Client: How can a nanobody grip a surface where lysines and aspartates lie among hydrophobic side chains, so that covering the oily parts also means accommodating charge? The site is on ribulose-phosphate 3-epimerase from Rickettsiales.

Target: MILISPSLLSANFLNLEKEIILLQDSGADMLHLDIMDGHFVPNLTFGSDMVKAIKDKTKLPLDVHLMINQPENWLKHYANSGADIITIHPESTKHLSRTISQIKELGIKAGVALLPTTNTDILEYILDQIDLILVMSVNPGFGGQKFMDNQLPKIAKLANIILNKNIILAVDGGINNETAKLCVANGANMLISGNYIFSGNYQERIDNLKQAKI

Starting nanobody: QVQLVETGGGLVQTGGSLRLSCKASGRTSEIYLVGWFRQAPGKERDFVAKIHWASPFTTYADSVKGRFTISRDNASNMVYLLMNNLKPEDTAVYYCAAAPRNGRNLLRPEDYDYWGQGTQVTVSS

In silico complex, binder last:
């Protein structure tokens, strides 16, 4: 089964409540929330108060992606705001295993996001602690970028590494009906998509992504 | 008001399987999440698994991962717990529970508003 998590980075923020309701009614499985601090990535988005406001307006689980330095200082804020998954980058903390343990202690699913150049070997000693691996198929910070084909071998390698483990393999960046098929063929089971969904009929676009499993 | 009714409990041998069912009725539009809990004699209710009402997103207790599967059928307002490779320590009364949106991660019994009557599962050697 393929999970679809629309990225609210591409939503109309002046009409966010209606956007969220439409996504929920259009068959989205989760909502992907990109938190950017302007230091880890060259963009700023929103914080835990916005996550709380979104939680109050949807029944969908919240997939929170922390693109912030020293995320260990903020885990309680996002947990209390209603995150169902908190995903961090190894490059954002000196203490990856400890930070993953802190997320799990809050009762939240823990994810690790890999930048396009991040080696999968970073996961070797934490596979039993994590619930999700997020492969970035673009450089994080901005929506509407093109999918990086060189990430397909990384997705396939990770699918093999996590075989028979209860770990979600998610992909974010340049996801459309064509690149979704490539990701699913290489073992992804969760797709994060922004511009593709928001630039067309939401239900039709989400249905197309769910059908990517050939 | 949400009503929950469990079925499918019983006696089973070690290594066996059971499927529990939870039928939701009433104001089911209030439901954010459905969970399964279990209570062994003399113990508190322990979390087993949960599933979102609007999403196939699931969470499992470590003690049941890989053996138990929670699923839902939106058309019939049903939530299922398929229990495989049952062990004597799985013996308990199993409860279905539902919660509206409440801002918590819903791993504790006190996080849930609506409860079924429970169904007994007994695993013998």
């Amino acid at each position: 089964m393929i999970l679809i998590s629309p990225s609210l980075l591409s939503a109309n923020f002046l009409n966010l409540e209606k956007e969220i309701i439409l996504l929920q009614d259009s068959g989205a499985d989760m909502l992907h929330l990109d938190i950017m601090d302007g230091h880890f990535v060259p963009n700023l988005t929103f914080g835990s108060d916005m996550v709380k406001a979104i939680k109050d307006k949807t029944k969908l689980p919240l997939d929170v992606h922390l693109m912030i330095n020293q995320p260990e200082n903020w885990l309680k804020h996002y947990a209390n705001s209603g995150a169902d998954i908190i995903t961090i980058h190894p490059e954002s903390t000196k203490h990856l295993s400890r930070t993953i343990s802190q997320i799990k202690e809050l009762g939240i699913k823990a994810g690790v996001a890999l930048l396009p150049t991040t080696n999968t070997d970073i996961l070797e000693y934490i596979l039993d602690q994590i619930d999700l691996i997020l492969v970035m198929s673009v450089n994080p910070g901005f929506g509407g970028q093109k999918f990086m084909d060189n990430q397909l071998p990384k997705i396939a390698k990770l699918a093999n590494i996590i075989l028979n483990k209860n770990i979600i393999l998610a992909v974010d960046g340049g996801i459309n009906n064509e690149t979704a098929k490539l990701c699913v063929a290489n073992g992804a089971n969760m797709l994060i998509s922004g511009n593709y969904i928001f630039s067309g009929n939401y239900q039709e676009r989400i249905d197309n992504l769910k059908q990517a499993k050939i | 008001q949400v009503q929950l009714v469990e079925t499918g409990g019983g006696l089973v041998q070690t290594g066996g399987s059971l499927r529990l069912s939870c039928k939701a009725s009433g104001r089911t539009s209030e439901i954010y999440l459905v969970g399964w809990f279990r209570q062994a004699p003399g113990k508190e209710r322990d979390f087993v698994a949960k599933i979102h009402w609007a999403s196939p997103f699931t969470t499992y207790a470590d003690s049941v991962k890989g053996r138990f599967t929670i699923s839902r059928d939106n058309a019939s307002n049903m939530v299922y717990l398929l229990m495989n490779n049952l062990k004597p320590e799985d013996t308990a009364v199993y409860y279905c529970a539902a919660a509206p949106r409440n801002g918590r991660n819903l791993l504790r019994p006190e996080d849930y508003d609506y409860w079924g009557q429970g169904t007994q599962v007994t695993v013998s050697s």

Consultant: Every structure and effect on binding here is computed rather than measured. Numbering is sequential along each chain, without an antibody scheme. Initially, the binder's CDR2 loop lies against target M1, L3, D29, M30, P61, I85 and K109. CDR1 meets target K55 and K59, and R101 in CDR3 forms a salt bridge with target D56.

Client: Is the interaction with the target likely to be reinforced by S29→G + Y32→R + T58→N?

Consultant: No, likely undermined. In CDR1, the S29 backbone hydrogen-bonds to target K59, while Y32 rests on that lysine and bonds to target K55. The backbone of binder T58 bonds to target K109. The variant cannot be placed reliably. Arginine near two lysines may be repelled, but this step does not isolate it.

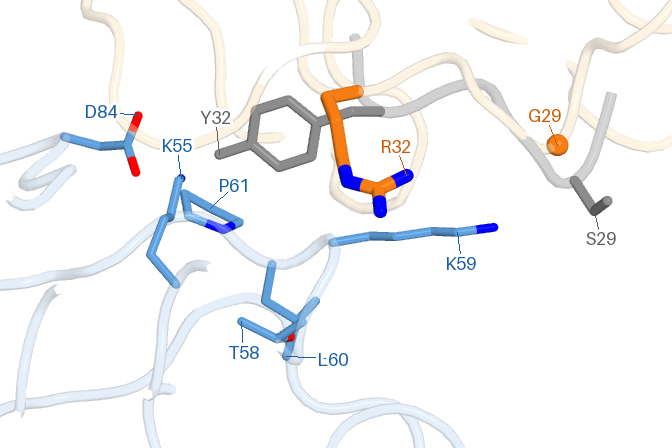
Y32→R + S29→G near target K55 and K59, with old side chains gray, new ones orange and target residues blue. Here and below, any dashes link polar atoms that lie close in one sampled model; a bond that most other predictions lack is treated as absent in the text.

Client: Tell me what T58→L alone does to affinity.

Consultant: It lowers predicted affinity and leaves the binding position uncertain. Leucine could still make the backbone bond to target K109, so that contact does not explain the loss. Perhaps threonine helps shape CDR2.

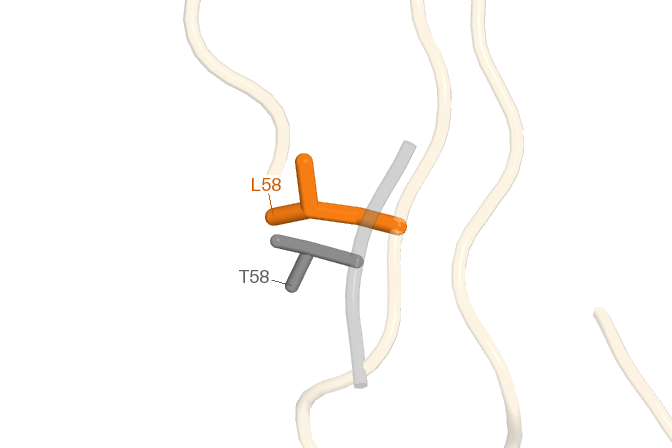
T58→L, with no target residue close enough to draw.

Client: Does the T59→Q variant hold on more tightly?

Consultant: Seemingly not; its modelled grip loosens. T59 in CDR2 lies against target K109, and the longer, more flexible glutamine may fit less well, though its contacts are unresolved. The starting design remains the running best.

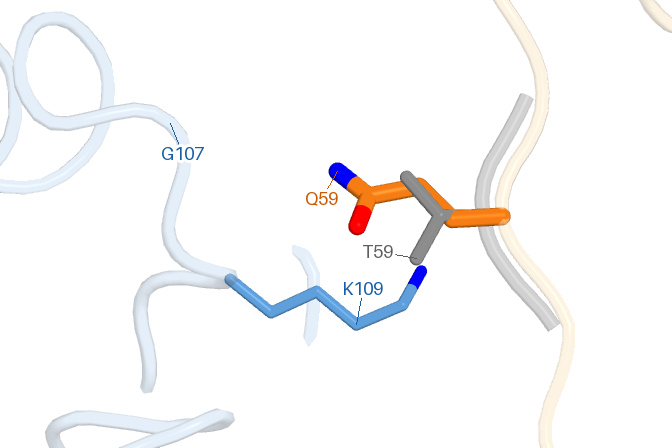
T59→Q near target G107 and K109.

Client: Does I31→E + F57→N + T58→K weaken binding?

Consultant: Yes, the prediction is far weaker, with no dependable arrangement. Binder F57 nestles among target M30, P61, I85 and K109, a largely hydrocarbon surface that polar asparagine would probably cover poorly. Still, the step also adds charges at binder T58 and at I31, which grazes target K59.

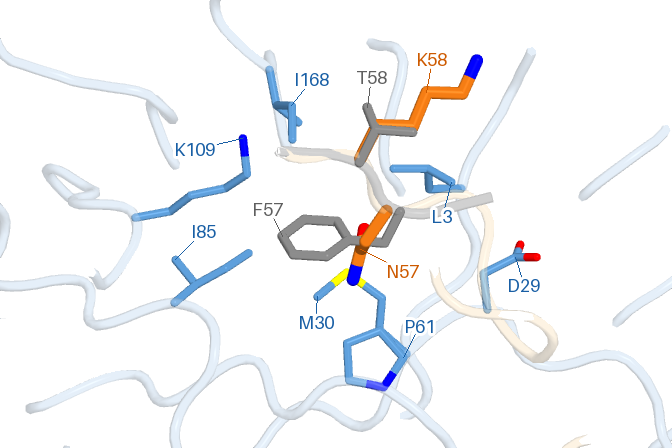
F57→N + T58→K, overlaid on the earlier pose near target M30, P61, I85 and K109.

Client: Is F57→G + T58→I + N105→S likely to reinforce the interaction?

Consultant: No, it is expected to undermine it severely, and the new contacts are unclear. Glycine removes the whole F57 side chain, whereas N105 in CDR3 only brushes target L106 and G107. The missing ring is my main suspect, but binder T58 changes too.

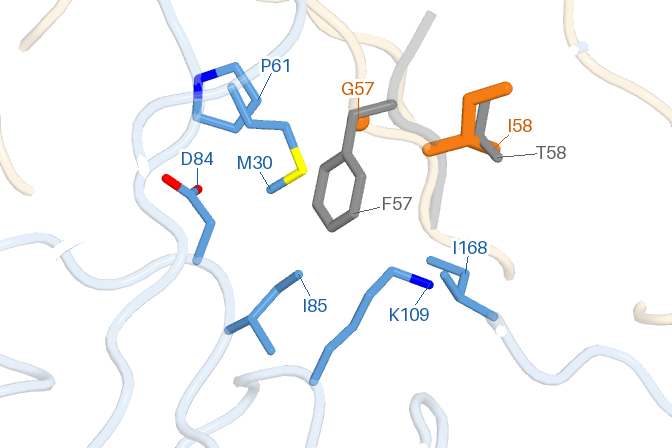
F57→G + T58→I, overlaid on the earlier pose near target M30, P61 and I85.

Client: What does A54→V do to affinity?

Consultant: It raises predicted affinity. This CDR2 alanine scarcely reaches target A28, K59 and L60, while valine settles against the latter two. Its extra methyl groups plausibly fill spare room, and lysine offers a hydrocarbon stem despite its charged tip. This becomes the running best.

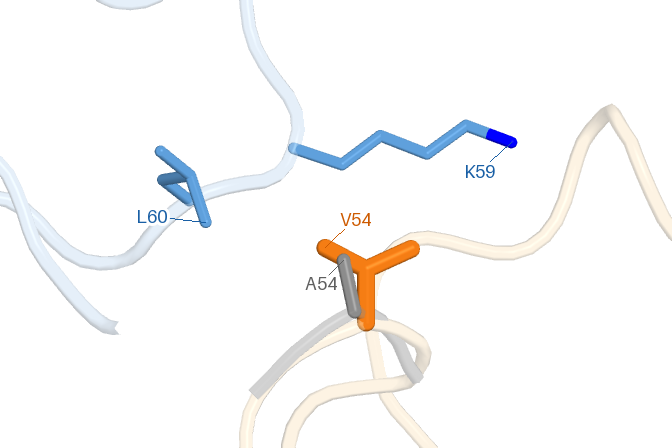
A54→V beside target K59 and L60.

Client: With H52→Y + R101→K + R104→P added, does it hold on more tightly?

Consultant: Seemingly yes, in the prediction. Y52 in CDR2 keeps histidine's packing against target P61 and adds a hydrogen bond to target D84, whose carboxylate suits a hydroxyl donor. In CDR3, P104 meets target N80, where arginine has no lasting partner. R101 by now only skims target D56, K57 and T58, and K101 makes no stable contact. Either new contact could help; all three substitutions carry forward together.

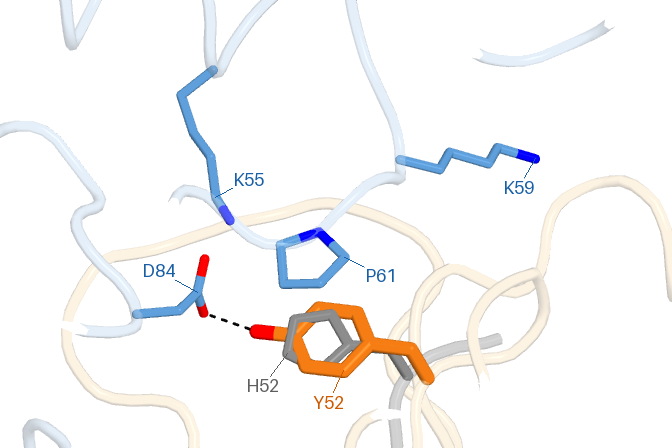
H52→Y near target K55, K59, P61 and D84.

Client: Does I31→E + P56→F + T59→Q weaken binding?

Consultant: Yes, predicted binding falls sharply, and no clear pose emerges. P56 in CDR2 fits against target M1, L3 and D29, so phenylalanine may crowd that spot while removing proline's backbone restraint. Binder I31 and T59 touch target K59 and K109 only lightly, although T59→Q alone is unfavorable in the starting design.

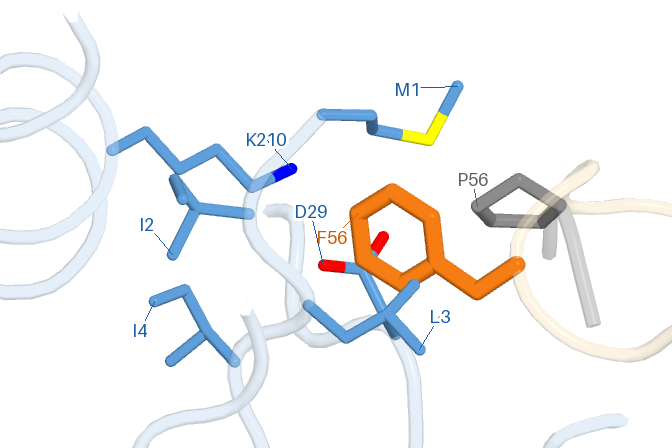
P56→F, overlaid on the earlier pose near target M1, L3 and D29.

Client: Is the interaction likely to be reinforced by S55→T + P56→N + T58→K?

Consultant: No, it is predicted to be badly undermined. Binder S55 hydrogen-bonds to the backbone of target D29 and sits against target D29 and P61. Changing it along with P56 and T58 may distort this closely fitted stretch of CDR2, but the variant's placement is too doubtful to tell.

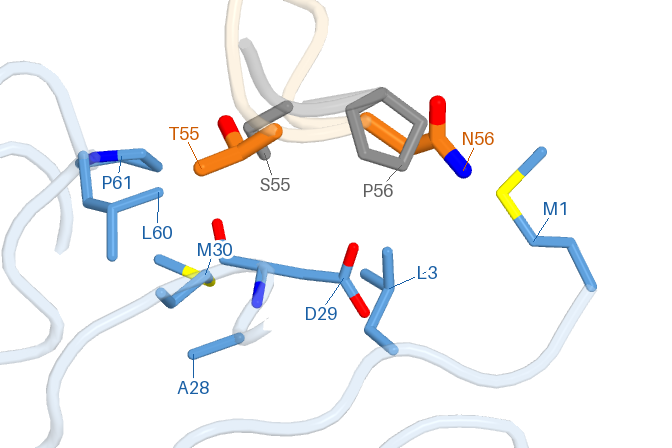
S55→T + P56→N, overlaid on the earlier pose near target M1, L3, D29 and P61.

Client: Tell me what E30→D + V54→W + F57→V does to affinity.

Consultant: It greatly lowers computed affinity, leaving no trustworthy pose. Tryptophan may be too large for V54's place against target K59, and valine too small for F57's patch. E30 in CDR1 hardly meets target K59. Their separate effects are unknown.

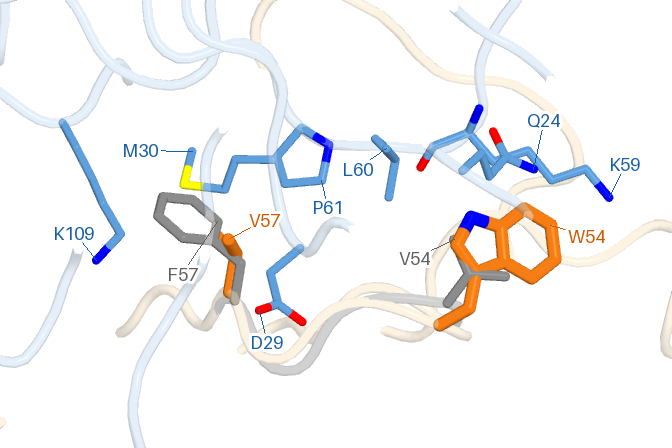
F57→V + V54→W, overlaid on the earlier pose near target M30, K59, L60 and P61.

Client: Does the F57→L + T59→P + N102→S variant hold on more tightly?

Consultant: Seemingly not; its modelled grip is much looser and its position unsettled. Leucine is hydrophobic but lacks F57's flat face, proline may strain CDR2, and serine may lose the contact that N102 in CDR3 makes with target K55. The running best stands.

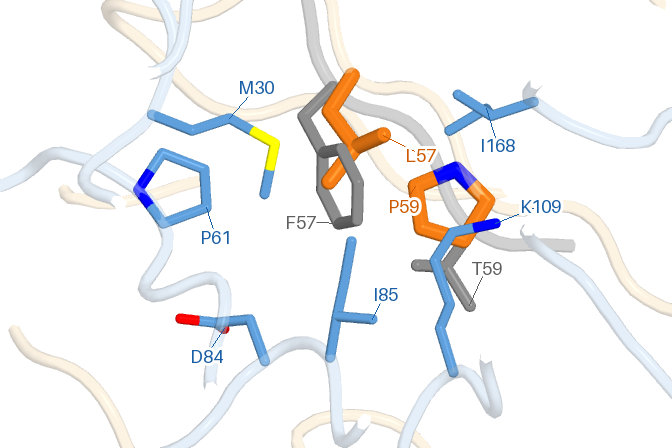
F57→L + T59→P near target M30, P61, I85 and K109.

Client: Does Y32→I weaken binding?

Consultant: No, it strengthens predicted binding considerably. Both side chains lie against target K59, and the tyrosine's initial bond to target K55 is already absent. Elsewhere, binder N102 gains a hydrogen bond to the backbone of target L60. A smaller residue in CDR1 may let CDR3 settle closer. This is the new running best.

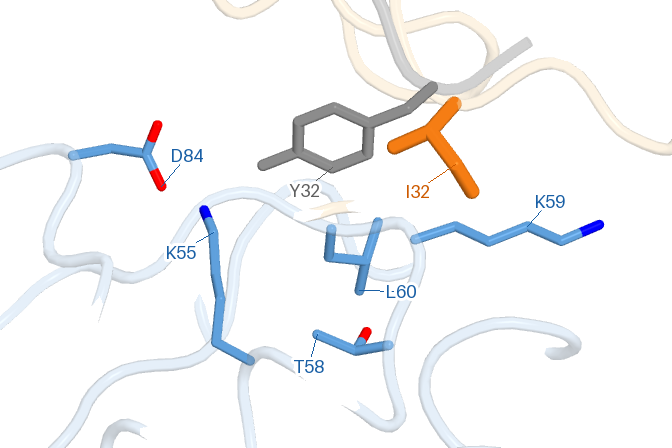
Y32→I near target K55, K59 and L60.

Client: Is E30→D alone likely to reinforce the interaction?

Consultant: No, the prediction leaves it about as is. Neither side chain steadily engages the target, and the charge is preserved. E30 stays.

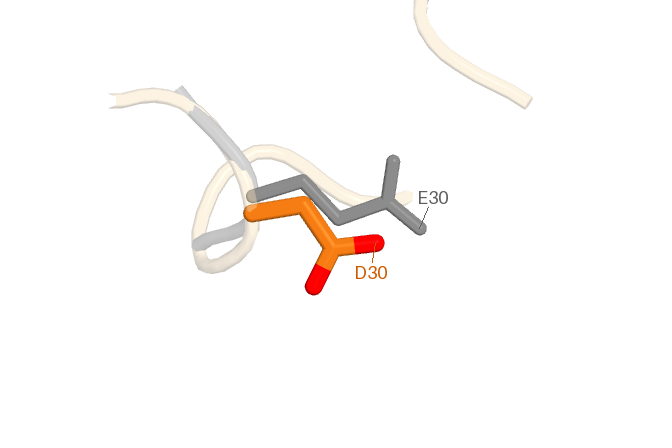
E30→D, with no target residue close enough to draw.

Client: What does D111→N do to affinity?

Consultant: It leaves expected affinity essentially unchanged. This CDR3 position has no persistent target contact either way, probably why removing its charge matters little. D111 stays.

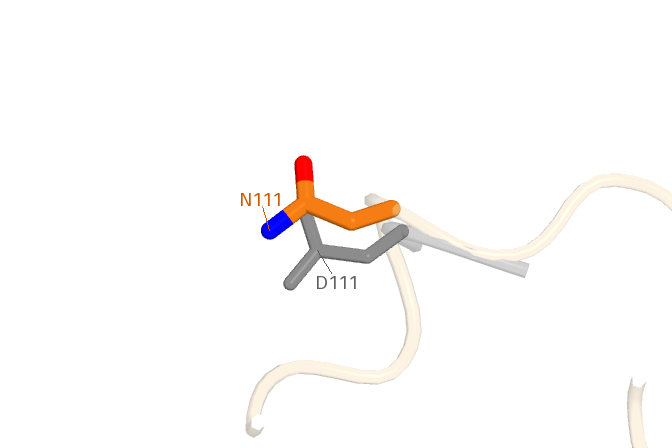
D111→N, with no target residue close enough to draw.

Client: Does the S55→Y variant hold on more tightly?

Consultant: Seemingly not; its predicted grip loosens drastically. Tyrosine touches target L3 and D29 but gives up serine's hydrogen bond and its contact with target P61. Binder P56 also loses target M1, L3 and D29, suggesting that the large ring pushes its neighbor away.

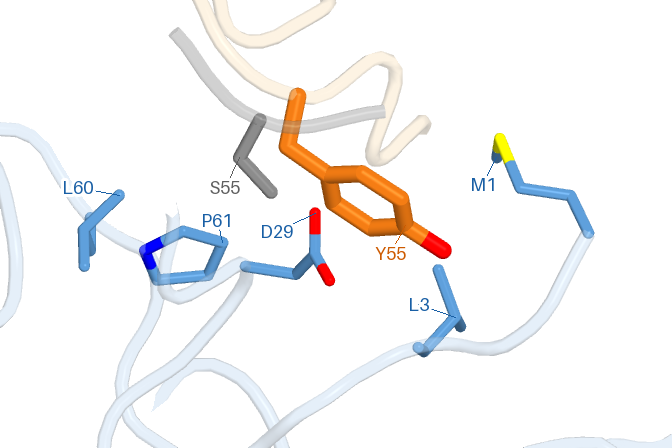
S55→Y near target M1, L3, D29 and P61.

Client: Which design comes out best overall?

Consultant: The one carrying Y32→I + H52→Y + A54→V + R101→K + R104→P. It is predicted to bind far better than the start, with a confidently modelled interface.

Final nanobody: QVQLVETGGGLVQTGGSLRLSCKASGRTSEIILVGWFRQAPGKERDFVAKIYWVSPFTTYADSVKGRFTISRDNASNMVYLLMNNLKPEDTAVYYCAAAPKNGPNLLRPEDYDYWGQGTQVTVSS

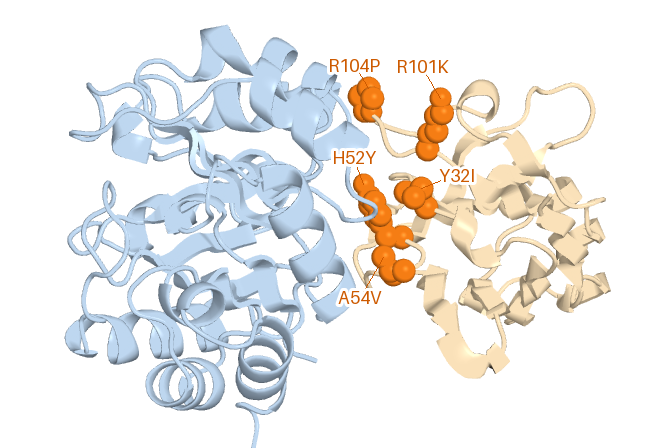
The final complex, with the target pale blue, the binder pale orange and side chains that differ from the start as orange spheres.

Client: So what does this target want from a binder?

Consultant: The predictions favor a closely fitted CDR2: a modest hydrophobe at 54 against target K59, a small hydrogen-bond donor at 55 for the target D29 backbone, and threonine at 58 and 59 beside target K109. Proline at 56 and an aromatic ring at 57 cover the hydrophobic patches, and tyrosine at 52 bonds to target K55 and D84, although none of those three positions is tested alone.

Around that core, they favor isoleucine over tyrosine at 32, with binder N102 bonding to target K55 and the backbones of target T58 and L60, and binder P104 resting on target N80. They argue against bulk at 55 and, less certainly, against large rings at 54 or 56, smaller residues at 57, or arginine at 32. Conservative substitutions at binder 30 and 111, outside the steady contacts, offer no predicted gain.